The target is a TMhelix containing protein from unclassified Caudoviricetes: MVAGHRNMAFMSARSIVDNATSGATHYFSGRYYQVFGRNVYHYCDDWHGWVSSNADDIDKMVKLSDLKESL

The starting antibody Fv, with heavy (HC) and light (LC) chains each numbered sequentially, is: VH: QVQLQQPGAELVKPGASVKLSCKASGYTFTDYIDNWVKQRPGQGLEWIGNVRSDNGYINYNEKFKNKATLTVDTSSSTAYMQLSSLTSDDSAFYYCVRRDPSDNYYWGQGTLVTVSA VL: EIVMTQAAPSVPVTPGESVSISCRSSKSFLDIDGKNKVNWFLQRPGQSPQLLIYRASDRASGVPDRFSGSGSETAFTLRTSRVEAEDVGVYYCMQSVPAPYTFGSGTKLELK

Here is the predicted structure of the unmutated complex.
Amino acid sequence: MVAGHRNMAFMSARSIVDNATSGATHYFSGRYYQVFGRNVYHYCDDWHGWVSSNADDIDKMVKLSDLKESL
Amino acid sequence: QVQLQQPGAELVKPGASVKLSCKASGYTFTDYIDNWVKQRPGQGLEWIGNVRSDNGYINYNEKFKNKATLTVDTSSSTAYMQLSSLTSDDSAFYYCVRRDPSDNYYWGQGTLVTVSA
Amino acid sequence: EIVMTQAAPSVPVTPGESVSISCRSSKSFLDIDGKNKVNWFLQRPGQSPQLLIYRASDRASGVPDRFSGSGSETAFTLRTSRVEAEDVGVYYCMQSVPAPYTFGSGTKLELK
């Protein structure tokens, strides 16, 4: 029996910071984000870059600068 | 009334560089993104790239990454694009286009760059 | 890179007609949160482009209500009812979902 996906458990704070895509400012639920005021983009591997994203979840995101400071 | 002021024309020689300016007025938002667009006379529109106002982060169209350099000076509310190693293929209108956070696009009048020996 | 296709290079119209202009993306935006970031611009003769429609269907400030936009996934449409002489020009769609942002080739609306 083969698992259908990678282990989706919590990434550690160090792993999140260390794996951040260049230009990322935030992290939430397996995605890296660029947030600049009301502008929101997420990194999409399938598109090899930053794509437009909804602003509705900004308050749920973790600032990478805060996370890095906590290490 | 957001207004973007660009010089009307630039006449330059092959091999030279030119730095185009775009001065903005009439707005209160600070999280804008400045785009640059090329249009050959009688032709369509081509996106060159954009620059964030907060930190100067640039997205380039790969086609232009060795041709154009984008900057923004927030203290003067002026965006710049430098075009290098000019050839006749660079002769075109160049527009600055400011996008506000609500997805409004404000266009300058464009600068006609003419590359001529 | 996403190709935005405007199949009609020109559309002749009589004043008062309704007209639709089509734009198709080479890849579906369905699974992207910002999937509706398709804009329409009008470039009148001798002028810079101006925004008509943003987010596929929202009219920009000052744009007459005879203009409307619709579409999703790969197919997007600009419609204008009761065409007026001031509506003459070239209409461009643009996607701003992934970089590089791309324009359609333009559709010229011209009076018969």

Every structure here is predicted, and every binding outcome is inferred from those structures, not measured.

What happens with D to L at HC position 54 and P to L at HC position 101, where the original residues touch target F36 and R38, respectively?

Computed binding goes down, and the starting design remains the current lead. The mutant cannot be placed reliably on the target, so contacts offer no explanation.

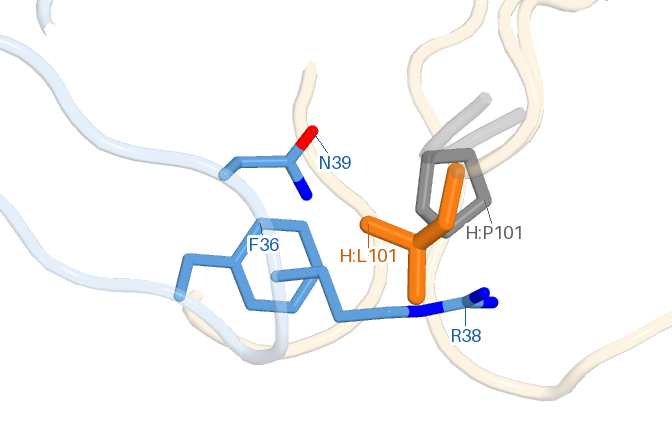
P to L at HC position 101, overlaid on the earlier pose, with the old side chain gray, the new one orange and target F36, R38 and N39 blue. These views use one predicted model apiece and draw its polar contacts as dashes; only those that persist from model to model count as bonds in the text.

HC R52 rests on target F36, and LC I32 on target H42, W47 and V51. What follows from R to N at HC position 52 with I to L at LC position 32?

Computed binding goes up, making this the current lead. HC N52 only grazes the target, while LC L32 trades target H42 for C44 and LC D33 picks up H42. Leucine may seat the loop better, though neither mutation is tested alone.

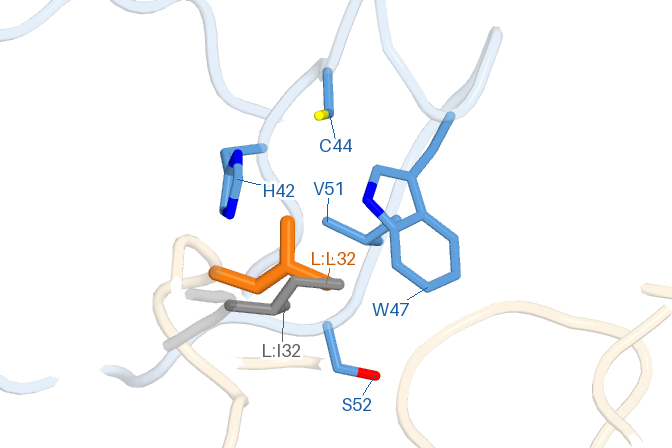
I to L at LC position 32, with target H42, C44, W47, V51 and S52.

In CDR-L3, the LC S96 backbone hydrogen-bonds to target S52, and LC P98 touches target W47. How do S to L at position 96 and P to F at position 98 fare?

Computed binding rises sharply, and both mutations are kept. The pose shifts: the LC L96 backbone bonds to target Y41, LC F98 spreads over target W47, G49, W50 and V51, and HC Y57 reaches target S22 and G23. Fuller coverage of the hydrophobic patch around W47 plausibly helps, but the mutations share the credit.

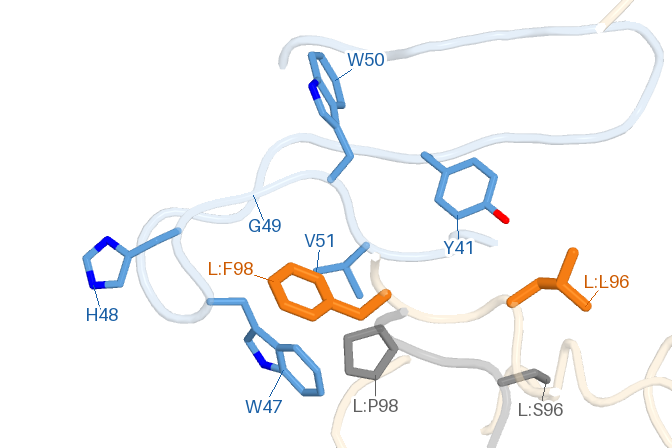
P to F at LC position 98 and S to L at LC position 96, with target Y41 and W47 through V51.

LC V97 pairs backbones with target S52, beside the patch LC F98 covers. What about V to W at position 97 and F to R at position 98?

This pair lowers computed binding. LC W97 keeps the pairing, but LC R98 touches only target W47 and V51, and LC L32 loses V51. A charge on this patch or the bulk of tryptophan may be responsible.

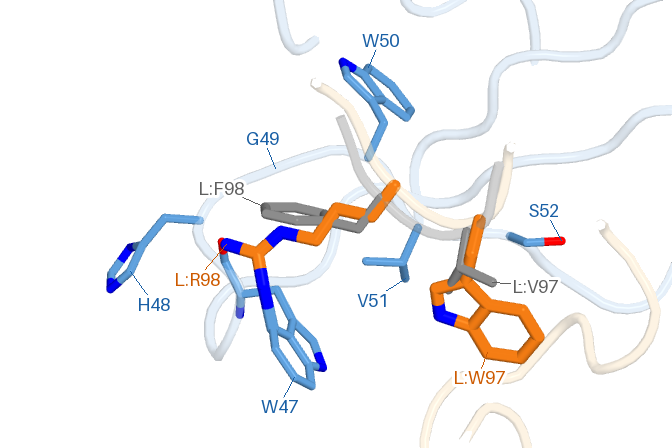
F to R at LC position 98 and V to W at LC position 97, with target W47 through S52.

HC I33 lies against target F36, and LC Y101 against target Y41. What comes of I to V at HC position 33 and Y to F at LC position 101?

Computed binding falls. Both contacts survive the removal of a methyl and a hydroxyl group, leaving the decline unexplained.

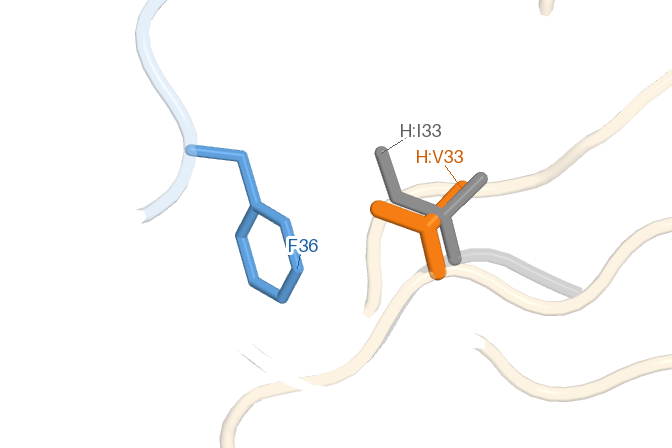
I to V at HC position 33, beside target F36.

HC P101 touches target F36, while LC Y101 and the LC L96 backbone meet target Y41. What results from P to F at HC position 101, L to I at LC position 96 and Y to N at LC position 101?

Together they reduce computed binding. HC F101 adds target G37 and LC I96 keeps its backbone bond, but LC N101 has no lasting contact. Losing the ring against Y41 is one possible cause, as is thinner packing around target W47 and G49.

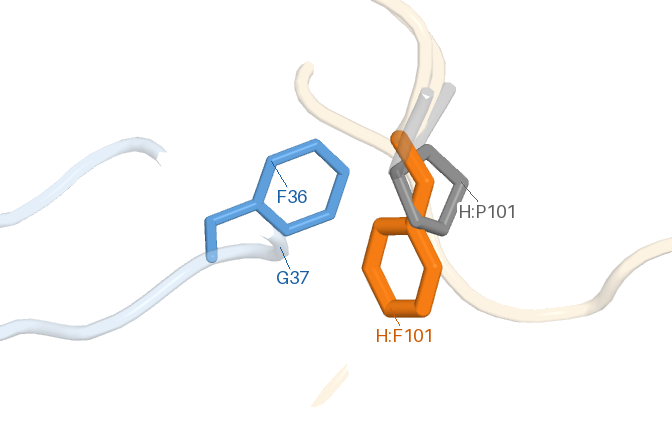
P to F at HC position 101, beside target F36 and G37.

HC Y57 sits on target S22 and G23, and LC L96 bonds to target Y41. Where do Y to F at HC position 57 and L to H at LC position 96 take the design?

Computed binding drops steeply. In a shifted pose, HC F57 merely brushes target Q34 and F36, the LC H96 backbone switches to target S52, and HC I33 and P101 leave F36. The cost probably reflects this wider rearrangement.

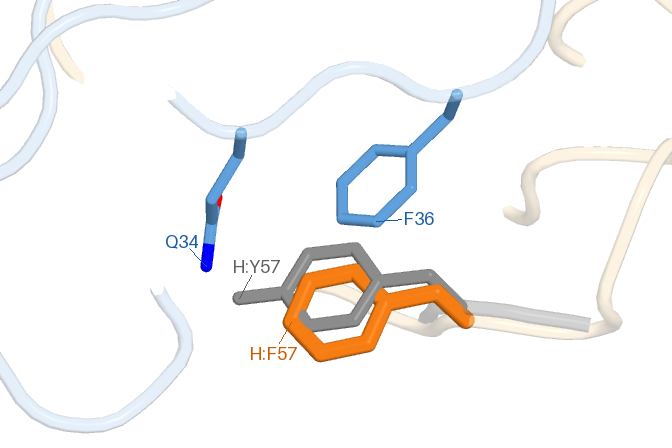
Y to F at HC position 57, with the old binder overlaid on the new pose near target Q34 and F36.

HC Y32 skims target F36, LC L96 bonds to target Y41, and LC F98 covers the target's W47 patch. What is the effect of Y to F at HC position 32, L to K at LC position 96 and F to L at LC position 98?

A large fall in computed binding follows. HC F32 and LC K96 preserve the old contacts, but LC L98 misses target W50 and V51. That shorter reach is a plausible, though unisolated, cause.

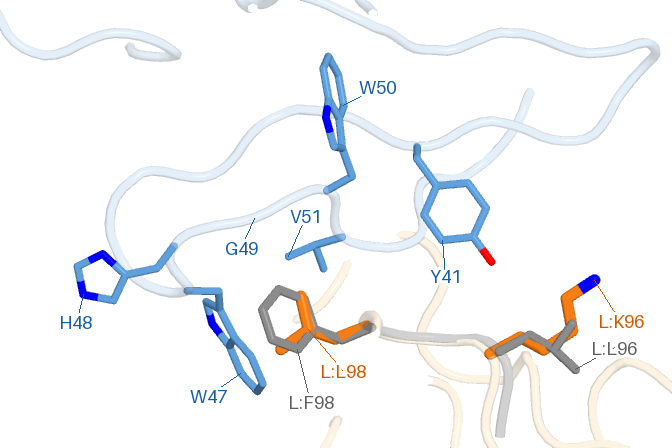
F to L at LC position 98 and L to K at LC position 96, with target Y41 and W47 through V51.

HC N52 and LC G34 lack stable contacts, while HC R99 hydrogen-bonds to target N39. What do N to R at HC position 52, R to Q at HC position 99 and G to I at LC position 34 bring?

Computed binding goes up, and this mutant becomes the current lead. The restored HC R52 lies on target F36 and bonds to the V35 backbone, while HC Q99 makes little contact. LC I34 takes over target W47 and V51 from LC L32, and its loop gains backbone bonds to target S52 and N54. Either chain could supply the gain.

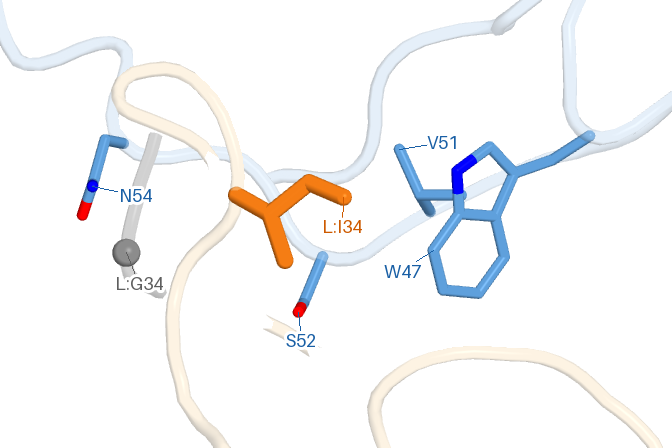
G to I at LC position 34, with the old binder overlaid on the new pose near target W47, V51, S52 and N54.

LC K35 runs along target S52 through N54, pairing backbones with S52, and LC L96 bonds to target Y41. How do K to I at position 35 and L to H at position 96 compare?

They bring computed binding down. LC H96 adds a hydrogen bond to Y41, but LC I35 loses the pairing, and LC L32 and I34 lose their bonds to N54. Isoleucine, which branches close to the backbone, may distort this loop.

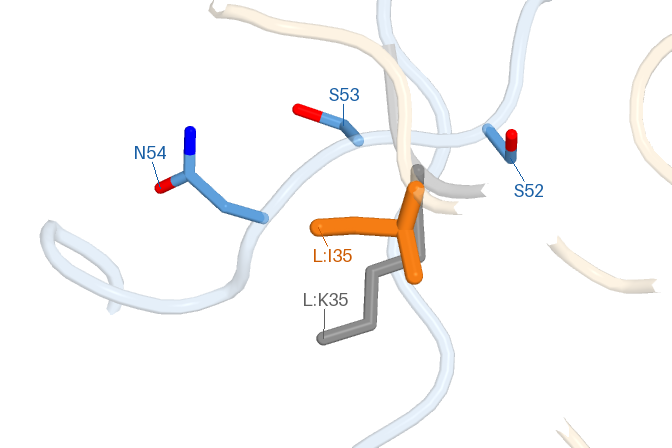
K to I at LC position 35, with target S52, S53 and N54.

LC D33 forms a salt bridge with target R31, and LC K35 lines target S52 through N54. What about D to N at position 33 with K to R at position 35?

Computed binding holds about level, so the current lead stays. LC N33 still touches R31, and both new residues retain their backbone pairings, suggesting that the salt bridge is dispensable.

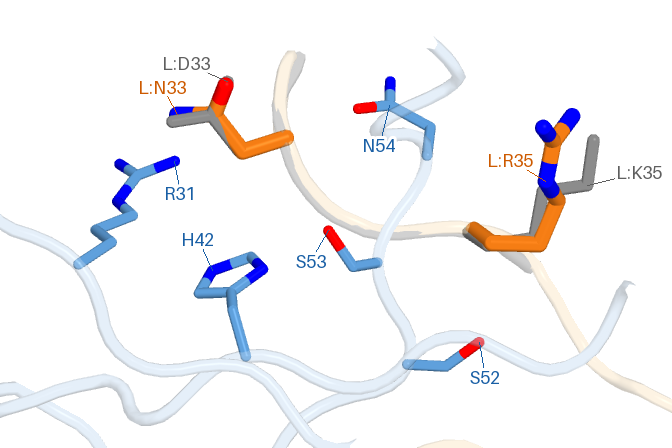
K to R at LC position 35 and D to N at LC position 33, with target R31, H42 and S52 through N54.

LC I34 touches target W47 and V51, and LC F98 touches target W47, G49 and W50. What happens with I to G at position 34 and F to Q at position 98?

Computed binding hardly moves, and neither mutation is kept. LC Q98 bonds to the W47 backbone and touches V51, LC G34 pairs with target S52, and LC L32 returns to W47 and V51. These replacements may offset the lost packing.

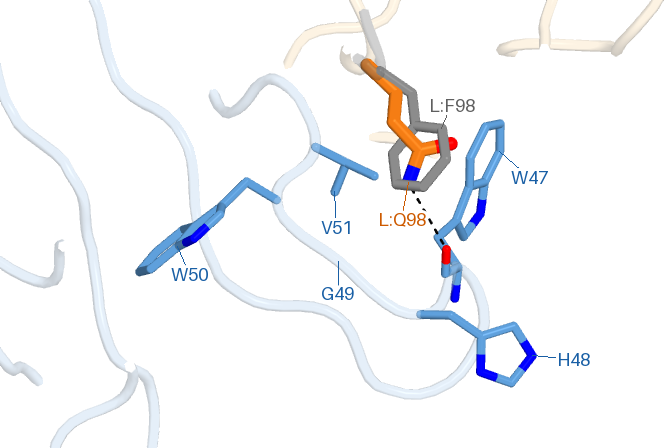
F to Q at LC position 98, with target W47 through V51.

The backbones of LC K35 and L96 bond to target S52 and Y41, respectively. What follows from K to L at position 35 and L to K at position 96?

Computed binding is essentially unchanged, and the current lead stands. Those backbone bonds persist, which may be why such different side chains are tolerated.

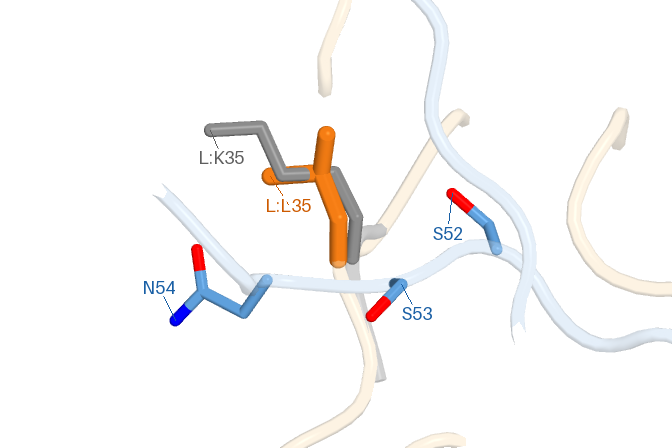
K to L at LC position 35, with target S52, S53 and N54.

HC Q99 grazes target F36 and N39, while LC L96 and Y101 meet target Y41. How do Q to I at HC position 99, L to R at LC position 96 and Y to N at LC position 101 fare?

Computed binding goes far down. LC R96 keeps its backbone bond and HC I99 remains peripheral, but LC N101 lets go of Y41, and HC D31 and R52 lose their packing on F36. Loosening around both target rings likely contributes.

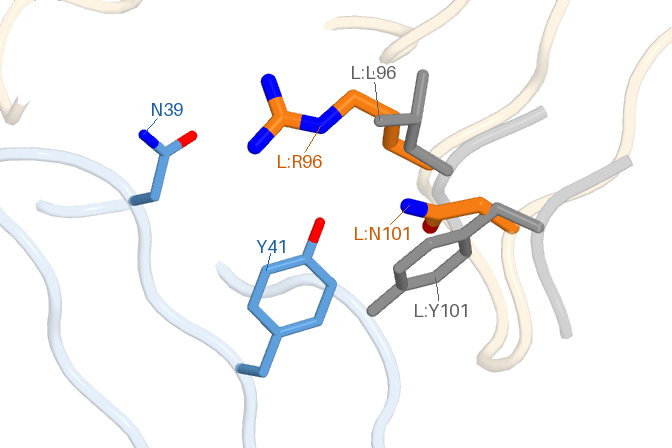
L to R at LC position 96 and Y to N at LC position 101, with target N39 and Y41.

HC I33 contacts target F36, and LC K35 follows target S52 through N54. What results from I to K at HC position 33 and K to I at LC position 35?

The mutant shows much lower computed binding. HC K33 still touches F36, but HC D31 no longer does; LC I35 loses the S52 backbone pairing, and LC I34 leaves target W47. A charge beside F36 may compound a distorted LC loop.

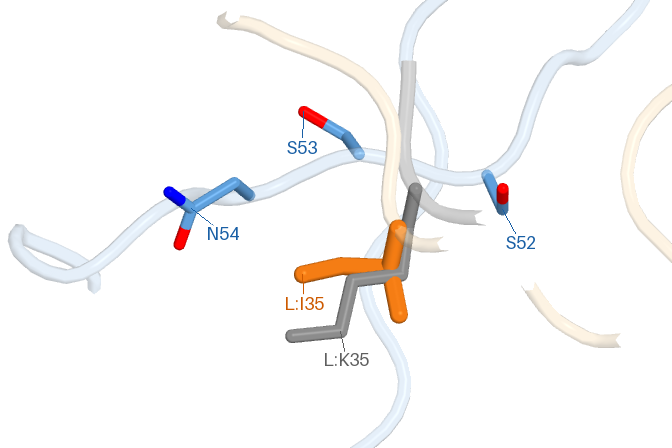
K to I at LC position 35, beside target S52, S53 and N54.

LC K35 and V97 both pair backbones with target S52. What comes of K to E at position 35 and V to I at position 97?

Computed binding stays about the same, leaving the current lead in place. Both pairings survive, although neighboring bonds to target N54 disappear. Charge at LC position 35 seems to matter little.

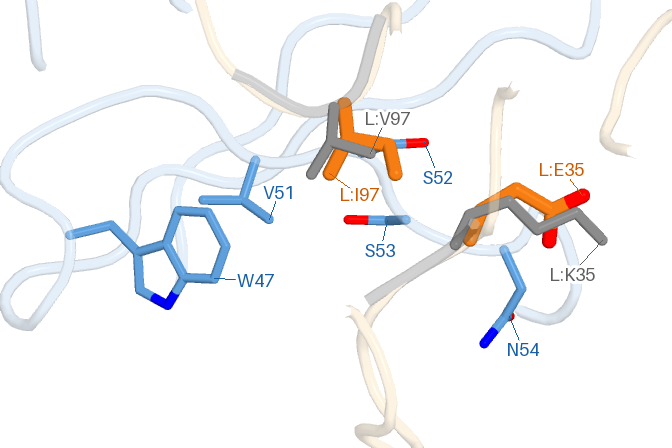
K to E at LC position 35 and V to I at LC position 97, with target W47 and V51 through N54.

HC Y57 rests on target S22 and G23, while LC I34 and F98 share target W47. What do Y to R at HC position 57, I to A at LC position 34 and F to Y at LC position 98 do?

They send computed binding down. HC R57 bonds to S22 and LC Y98 to the W47 backbone, but LC A34 reaches neither target W47 nor V51, and LC L32 and D33 lose their bonds to target N54. Similar losses are tolerated in other mutants, so the cause is unclear.

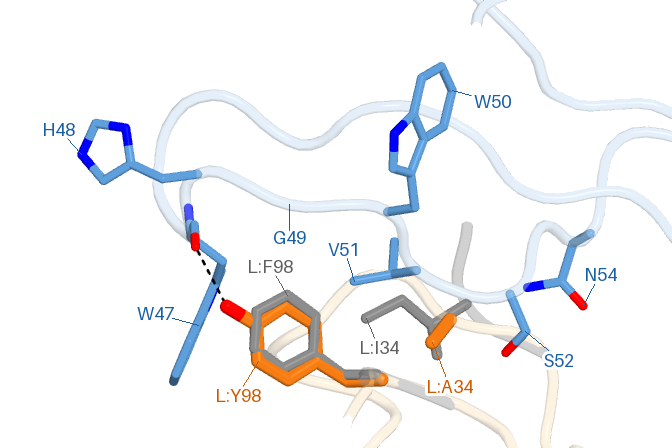
F to Y at LC position 98 and I to A at LC position 34, with target W47 through S52 and N54.

HC S102 has no stable contact, LC I34 touches target W47 and V51, and LC K35 lines target S52 through N54. What about S to D at HC position 102, I to L at LC position 34 and K to Y at LC position 35?

Computed binding shows no clear change, and the mutations are not kept. HC D102 and LC Y35 make no lasting contact, but LC L34 engages S52 and S53, perhaps standing in for its neighbor.

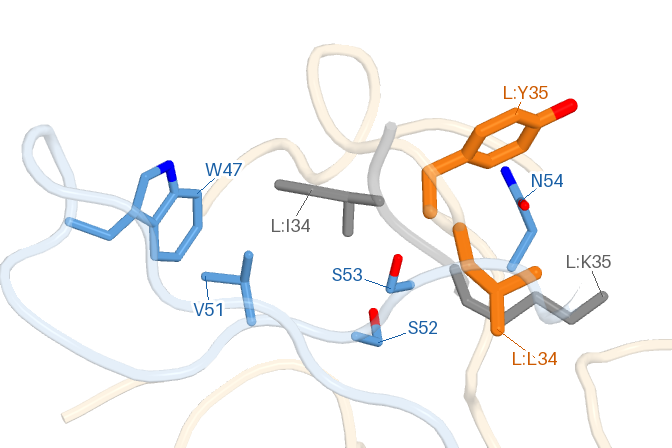
I to L at LC position 34 and K to Y at LC position 35, with target W47 and V51 through N54.

The best design overall carries HC Q99 and LC L32, I34, L96 and F98, and its computed binding is far above that of the start: VH: QVQLQQPGAELVKPGASVKLSCKASGYTFTDYIDNWVKQRPGQGLEWIGNVRSDNGYINYNEKFKNKATLTVDTSSSTAYMQLSSLTSDDSAFYYCVRQDPSDNYYWGQGTLVTVSA VL: EIVMTQAAPSVPVTPGESVSISCRSSKSFLDLDIKNKVNWFLQRPGQSPQLLIYRASDRASGVPDRFSGSGSETAFTLRTSRVEAEDVGVYYCMQLVFAPYTFGSGTKLELK

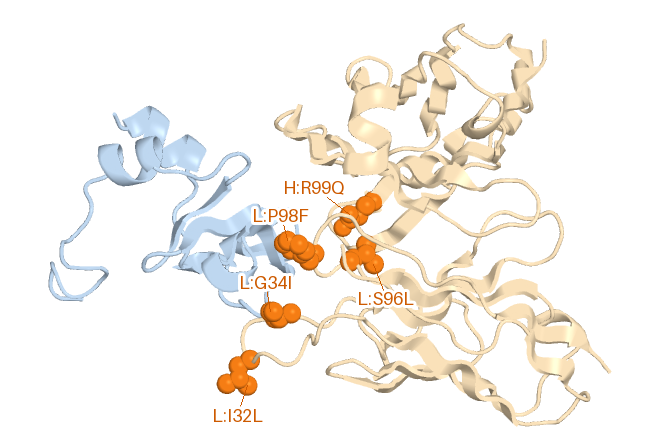
The final complex, with the target pale blue, the binder pale orange and side chains that differ from the start as orange spheres.

The predictions favor a binder that covers the target's aromatic residues. Around target W47, they favor phenylalanine at LC position 98, supported by an aliphatic side chain at LC position 32 or 34. Glutamine at 98 is tolerated alongside glycine at 34, whereas mutants carrying arginine, leucine or tyrosine at 98 fare worse. Target F36 suits the nonpolar surfaces of HC I33 and P101 and the long side chain of HC R52. Tyrosine is favored at LC position 101, against target Y41, and at HC position 57, against target S22 and G23.

Backbone hydrogen bonds carry much of the rest, joining LC positions 32 to 35, 96 and 97 to target Y41, S52 and N54, and here loop shape appears to matter more than charge. Because every mutant combines mutations, the cautions are tentative, but the predictions favor avoiding isoleucine at LC position 35, histidine at LC position 96, asparagine at LC position 101 and lysine at HC position 33.